Student: The target is a DUF4286 domain-containing protein from Bacteroidota, and its site is a set of strands with neighbouring loops and helices.

Its sequence is: MLLYNVTFGVDKQIEQEWLLWMRENYIPAMMNTGTFISYKMYKVLTHEEEASVSYSVQCFAPSIEHVLQYLNEFAPKLVEAHRIRFKDQHVAFNTLLEEV

The starting 86-residue minibinder is: MSKIDRTLLRLISEGLGLEPTEELSVRYDPEKMELDVVITDKEAPNPGEDGVVFKAPINFEDPLTESNLKKVGAAVVAYIRLMLNQ

Modelled complex:
Amino acid sequence: MLLYNVTFGVDKQIEQEWLLWMRENYIPAMMNTGTFISYKMYKVLTHEEEASVSYSVQCFAPSIEHVLQYLNEFAPKLVEAHRIRFKDQHVAFNTLLEEV
Amino acid sequence: MSKIDRTLLRLISEGLGLEPTEELSVRYDPEKMELDVVITDKEAPNPGEDGVVFKAPINFEDPLTESNLKKVGAAVVAYIRLMLNQ
């Protein structure tokens, strides 16, 4: 089981708008690719920045091949749509983890 | 070390609160748009192999402004604390 994690840092001013977009657009589109079996989403509370908030979107995939399929076939369009929608209001990065 | 590297090193170090035996290394590669963060413990059995390592593309499009660097720094600290328990 692999964990494909995306960490988002978003401006506080657009937090509620961003959460609605994630819930209604980004996460459904990601799950509808069929490459992840489940997800969890967390607001990160252990480090506070005055102007921004951080979120973790944790996507669980059966294999590296599923993650590579997502990254090669689906992610470019989905990430671009999010980037354009929230231009200048966020940063994002992803990491791939395996339970040991 | 670039100005970006020094800025992120400061922001991430301040956010993490490292133990005295821990060393933080931060490097941003602007060509790949990739950030490397390594935390090593000098007292670990294999310091170079047992370190906390973060390496990821950063989804930037705008210049690395102070505002963007603060967002990156906060998000990296948040990631490390959540996923790597630092």

How are mutations to this binder judged?

Tutor: Each trial is compared with the incumbent, the best design so far. All structures and binding effects here are predicted, not measured.

Student: The binder's loop residue D62 lies near the like-charged target D88. Does D62->E weaken or strengthen the association?

Tutor: Neither, in the prediction. E62 keeps the charge and makes no steady target contact, so the starting design stays.

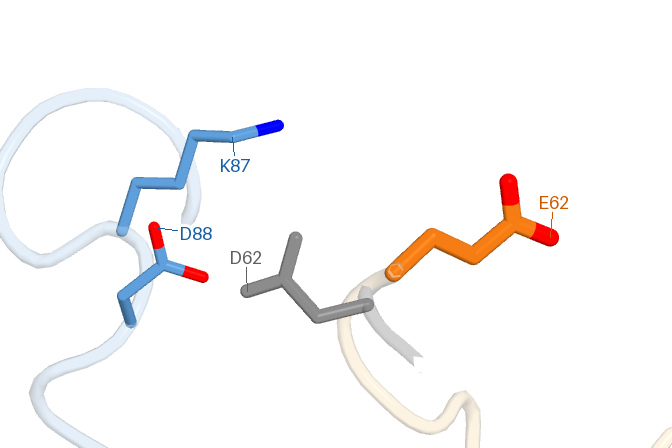
D62->E near target K87 and D88, with the old side chain gray, the new one orange and target residues blue. These views use one predicted model apiece and draw its polar contacts as dashes; the text follows the consensus of the predictions, so the two can differ.

Student: A78, in the binder's second helix, rests against target V44. How does A78->M compare with the incumbent?

Tutor: Its predicted binding falls far short, and no reliable bound arrangement emerges. Methionine may be too large for this spot.

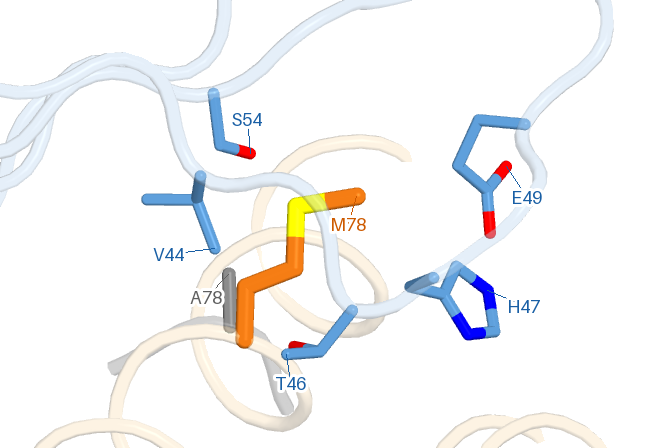
A78->M with target V44, T46, H47, E49 and S54.

Student: V76, in the same helix, touches target F93. Is V76->F likely to strengthen binding?

Tutor: No, it is predicted to weaken it. The binder cannot be placed with confidence, so crowding by the larger ring is only a guess.

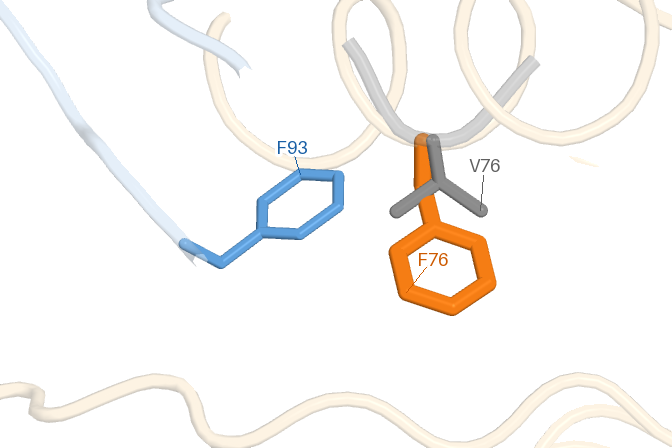
V76->F beside target F93.

Student: Further along that helix, R81 touches target T46 and hydrogen-bonds to its backbone. Does R81->E weaken or strengthen binding?

Tutor: Neither, as modelled. E81 only grazes T46, which suggests the hydrogen bond is dispensable.

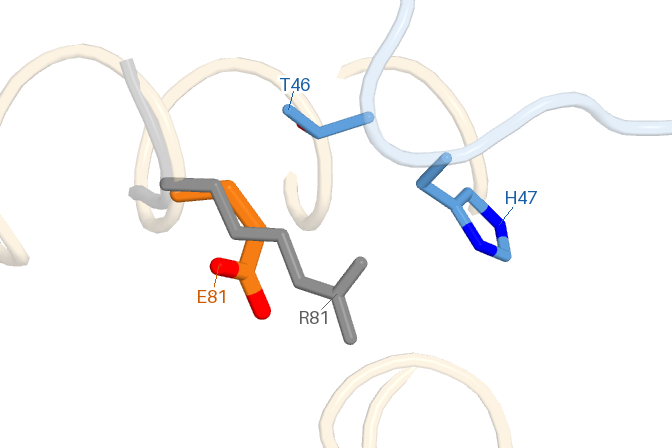
R81->E with target T46 and H47.

Student: I58, in the binder's third strand, lies against target F93. How does I58->M compare?

Tutor: It outperforms the incumbent in predicted affinity and is carried forward. M58 still meets F93, while binder N59 gains a hydrogen bond to target N94, and binder D62 and N68 now touch target D88 and V91, respectively. The flexible, unbranched methionine may let its neighbours settle closer.

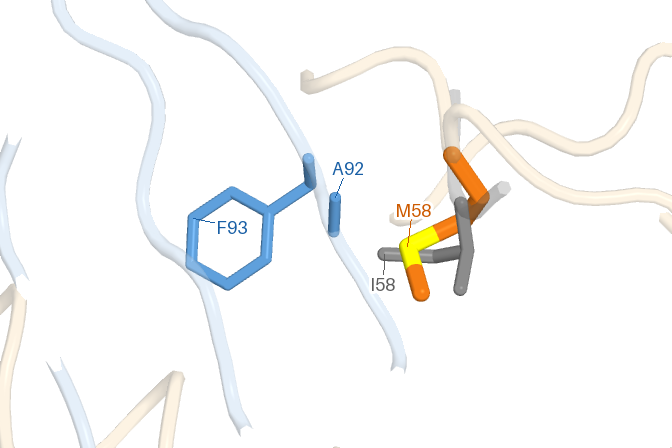
I58->M with target A92 and F93.

Student: K71, in the binder's second helix, forms a salt bridge with target D11 and touches S52, H90 and V91. Is K71->L likely to help?

Tutor: No, predicted binding is far weaker. L71 meets target Q89, H90 and V91 but cannot form the salt bridge. The binder shifts, and its N59 trades a backbone bond with target A92 for one with N94. The charge pair probably helps anchor the helix.

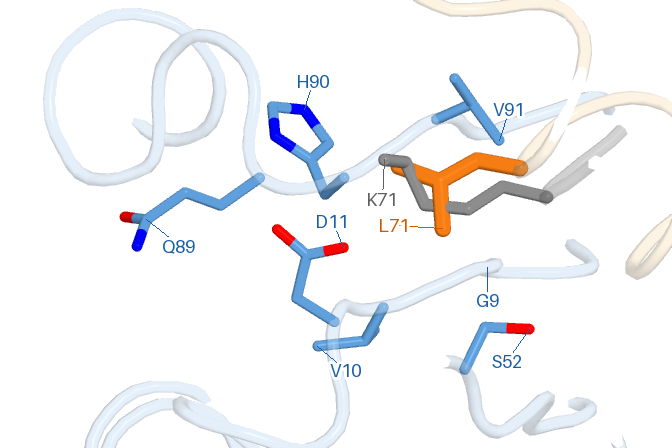
K71->L with target D11, S52, Q89, H90 and V91.

Student: N59, in the binder's third strand, touches target A92, pairs with its backbone and hydrogen-bonds to N94. Does N59->G weaken or strengthen the association?

Tutor: It strengthens it greatly in the prediction, and joins M58 in the incumbent. G59 makes backbone hydrogen bonds with target N94. Binder F60 moves from target V91 to F93, which binder F54 and A56 leave, and binder E61 now touches target V79 and bonds through its backbone to R83. Removing asparagine seems to permit a better alignment of the strands.

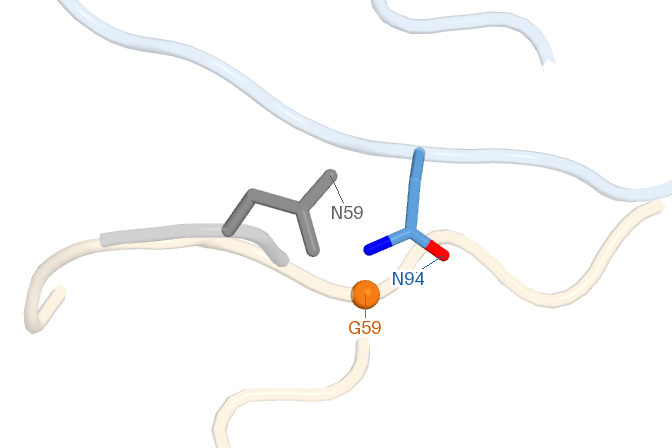
N59->G beside target N94, with the old binder laid onto the new pose.

Student: The binder's loop residue E43 has no steady target contact. How does E43->D compare?

Tutor: It closely matches the incumbent's predicted affinity and is not kept. D43 makes no steady contact either.

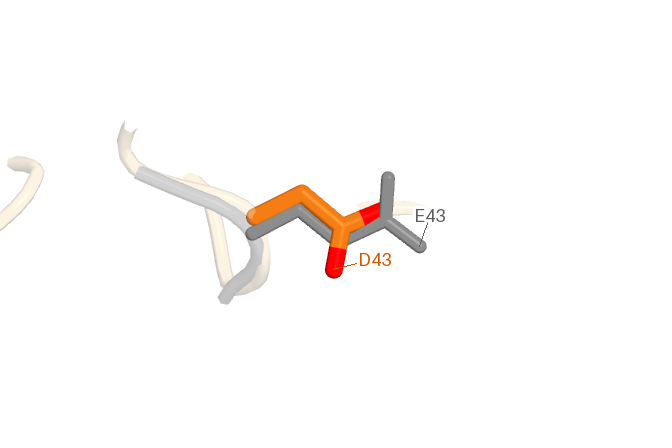
E43->D, with no target residue close enough to draw.

Student: Binder G59 bonds through its backbone to target N94. Is G59->F likely to strengthen binding?

Tutor: No, it is predicted to weaken it greatly. F59 touches target V6, V79, A92 and N94, but its backbone pairing returns to A92. Binder F60 goes back from target F93 to V91, and binder E61 loses target V79 and its backbone bond to R83. The ring's packing apparently cannot repay the lost alignment.

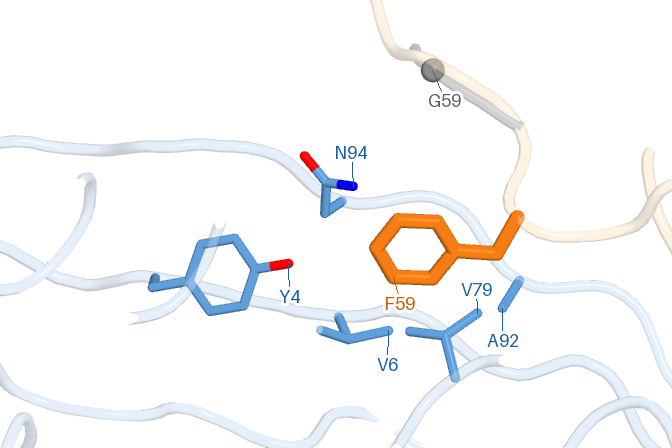
G59->F with target Y4, V6, V79, A92 and N94, the old binder laid onto the new pose.

Student: Back at binder A78, against target V44, does A78->P weaken or strengthen the association?

Tutor: It weakens it severely, as modelled, leaving no trustworthy complex. Proline lacks the backbone hydrogen a helix needs and may distort this one.

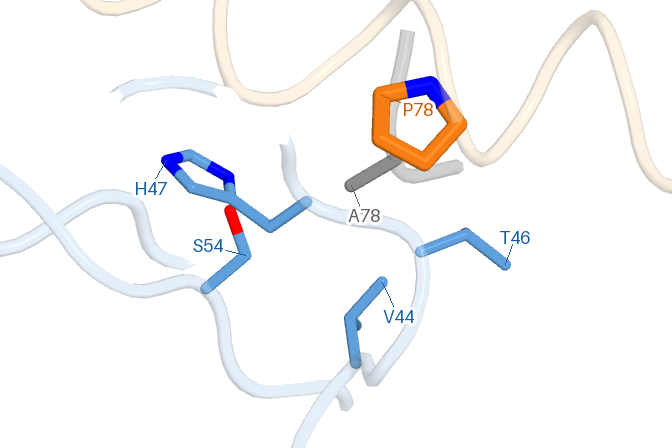
A78->P with target V44, T46, H47 and S54.

Student: In the incumbent, binder D62 now touches target R83 and forms a salt bridge with it. How does D62->S compare?

Tutor: Predicted affinity is about the same, so D62 stays. S62 has no lasting contact, and binder E61 loses its backbone bond to R83. Neither link appears essential.

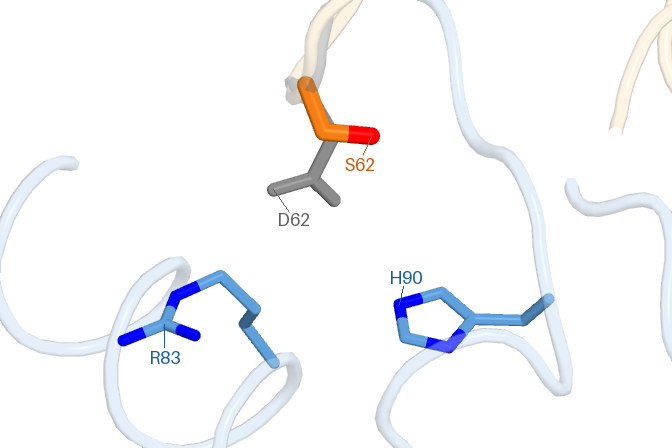
D62->S with target R83 and H90.

Student: Q86, at the binder's tail, just brushes target T46. Is Q86->E likely to strengthen binding?

Tutor: No, it is predicted to be neutral. E86 remains just as peripheral, and binder K71 loses a hydrogen bond to the backbone of target D88 at no evident cost.

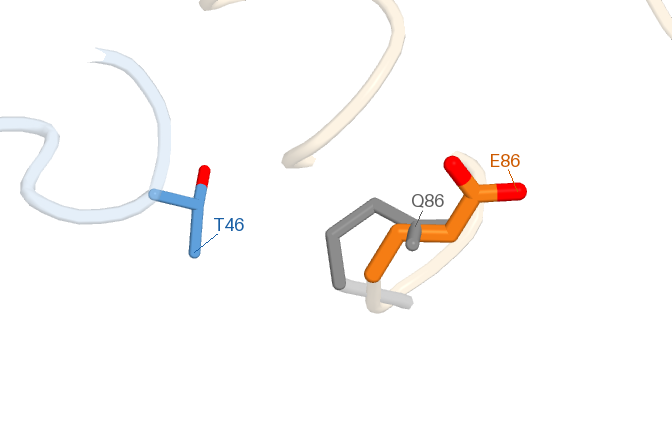
Q86->E beside target T46.

Student: The binder's loop residue E61 touches target V79 and A92, and its backbone bonds to A92 and R83. Does E61->M weaken or strengthen binding?

Tutor: It weakens predicted binding greatly. M61 only skims R83. Binder G59 loses its bonds to target N94, which pairs with binder P57 instead, and binder F54 and A56 replace F60 on target F93. Although the lost hydrogen bonds involve backbone, glutamate may help hold the alignment, perhaps through attraction to the positive R83.

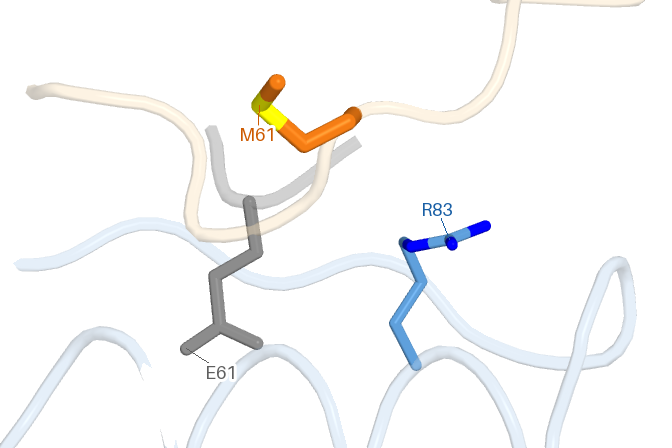
E61->M beside target R83, with the old binder laid onto the new pose.

Student: L82, in the binder's second helix, lightly touches target T46 and S56. How does L82->Y compare?

Tutor: It is level with the incumbent in predicted affinity and is not adopted. Y82 hydrogen-bonds to target Q58, and the backbones of binder Y82 and A78 bond to target T46. These new bonds may merely replace bonds to water.

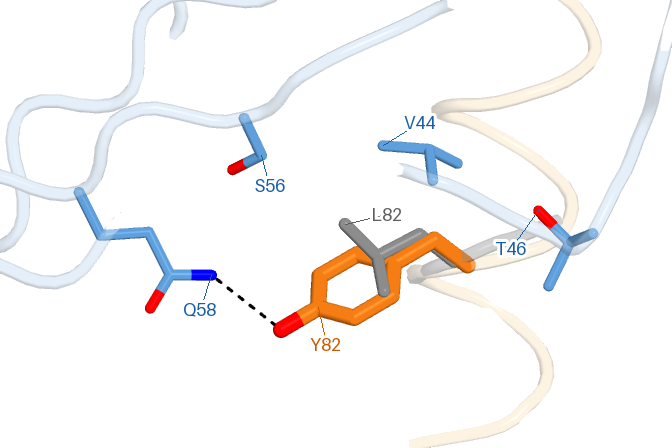
L82->Y with target V44, T46, S56 and Q58.

Student: Binder R81 still touches target T46 and bonds to its backbone. Is R81->E likely to help on this incumbent?

Tutor: No, the prediction is again neutral. E81 makes only glancing contact with target T46 and H47, so arginine seems to add little in either setting.

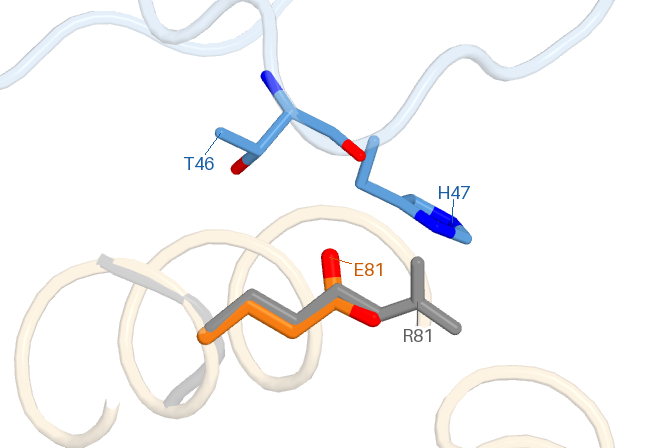
R81->E with target T46 and H47.

Student: Y79, in the binder's second helix, lies against target F93 and T95 and hydrogen-bonds to T95. Does Y79->V weaken or strengthen the association?

Tutor: It weakens it sharply in the prediction, with no dependable placement of the binder. Valine has neither the ring's reach nor its hydroxyl, and either loss could matter.

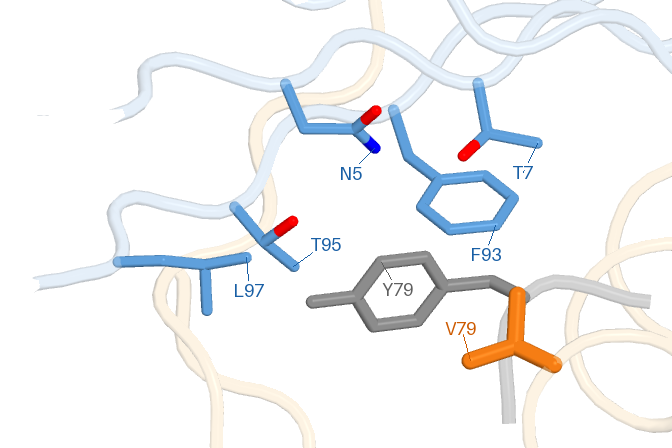
Y79->V with target N5, T7, F93, T95 and L97.

Student: Returning to binder G59 and its backbone bonds to target N94, how does G59->T compare?

Tutor: It closely matches the incumbent's predicted affinity, so glycine stays. T59 keeps the same bonds to N94. What seems to matter is therefore the strand alignment, which glycine and threonine allow, whereas asparagine and phenylalanine tend to pair with target A92.

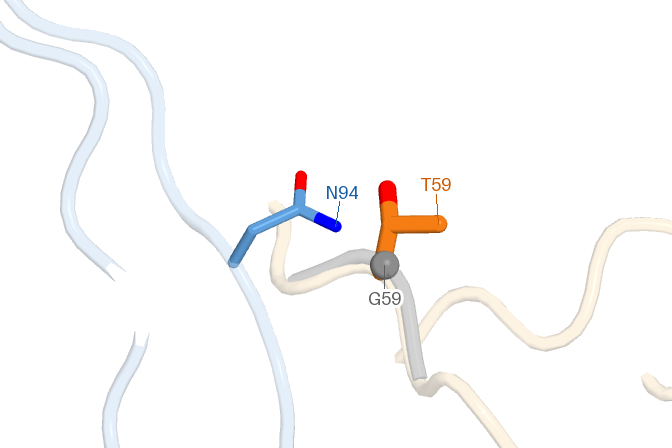
G59->T beside target N94.

Student: V77, in the binder's second helix, rests on target H47. Is V77->T likely to strengthen binding?

Tutor: No, it is expected to be neutral. T77 keeps that contact, probably because it has much the same shape as valine. Binder R81 also reaches H47, and binder A78 and L82 gain backbone bonds to target T46, without evident benefit.

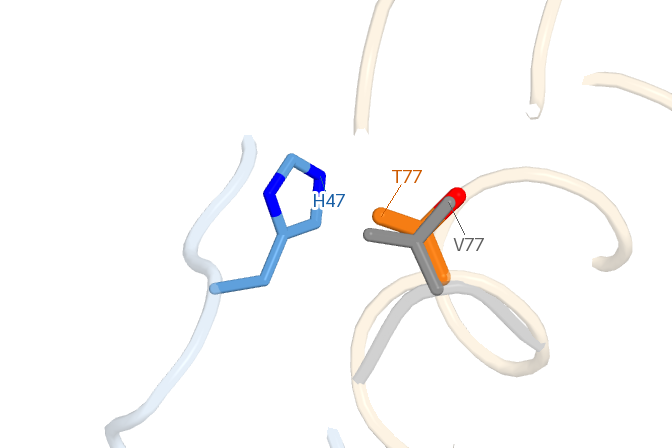
V77->T beside target H47.

Student: Which design is best overall?

Tutor: The one carrying I58->M and N59->G. It is predicted to bind far better than the start, and its interface is modelled with confidence.

Its sequence is: MSKIDRTLLRLISEGLGLEPTEELSVRYDPEKMELDVVITDKEAPNPGEDGVVFKAPMGFEDPLTESNLKKVGAAVVAYIRLMLNQ

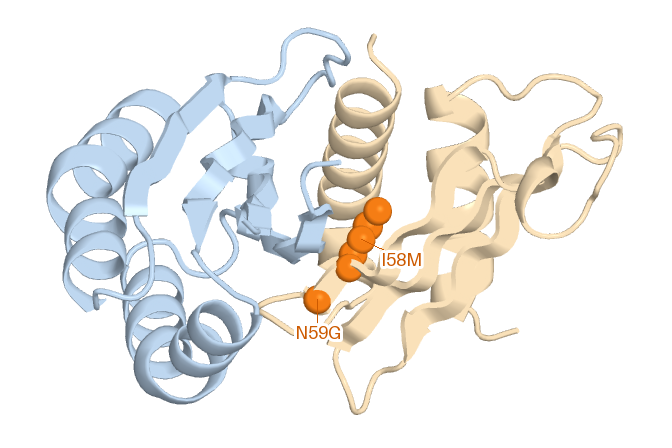
The final complex, with the target pale blue, the binder pale orange and the changes I58->M and N59->G as orange spheres.

Student: What does this target want from a binder?

Tutor: The predictions favor a binder strand whose backbone pairs with target N94 at position 59 and with target A92 at position 61. On the binder, that goes with methionine at 58, glycine or threonine at 59 and glutamate at 61, with M58 and F60 against target F93.

Along the binder's helix, they favor a positive K71 facing target D11, a compact V76 on target F93, a small A78 on target V44, and the aromatic Y79 on target F93 and T95. The substitutions tried at binder positions 43, 62, 77, 81, 82 and 86 make little difference.

They argue against phenylalanine at 59 or 76, methionine or proline at 78, shrinking Y79, and replacing the charged E61 or K71 with a hydrophobic residue. Added contacts alone do not assure better predicted binding, especially when they disturb the strand pairing.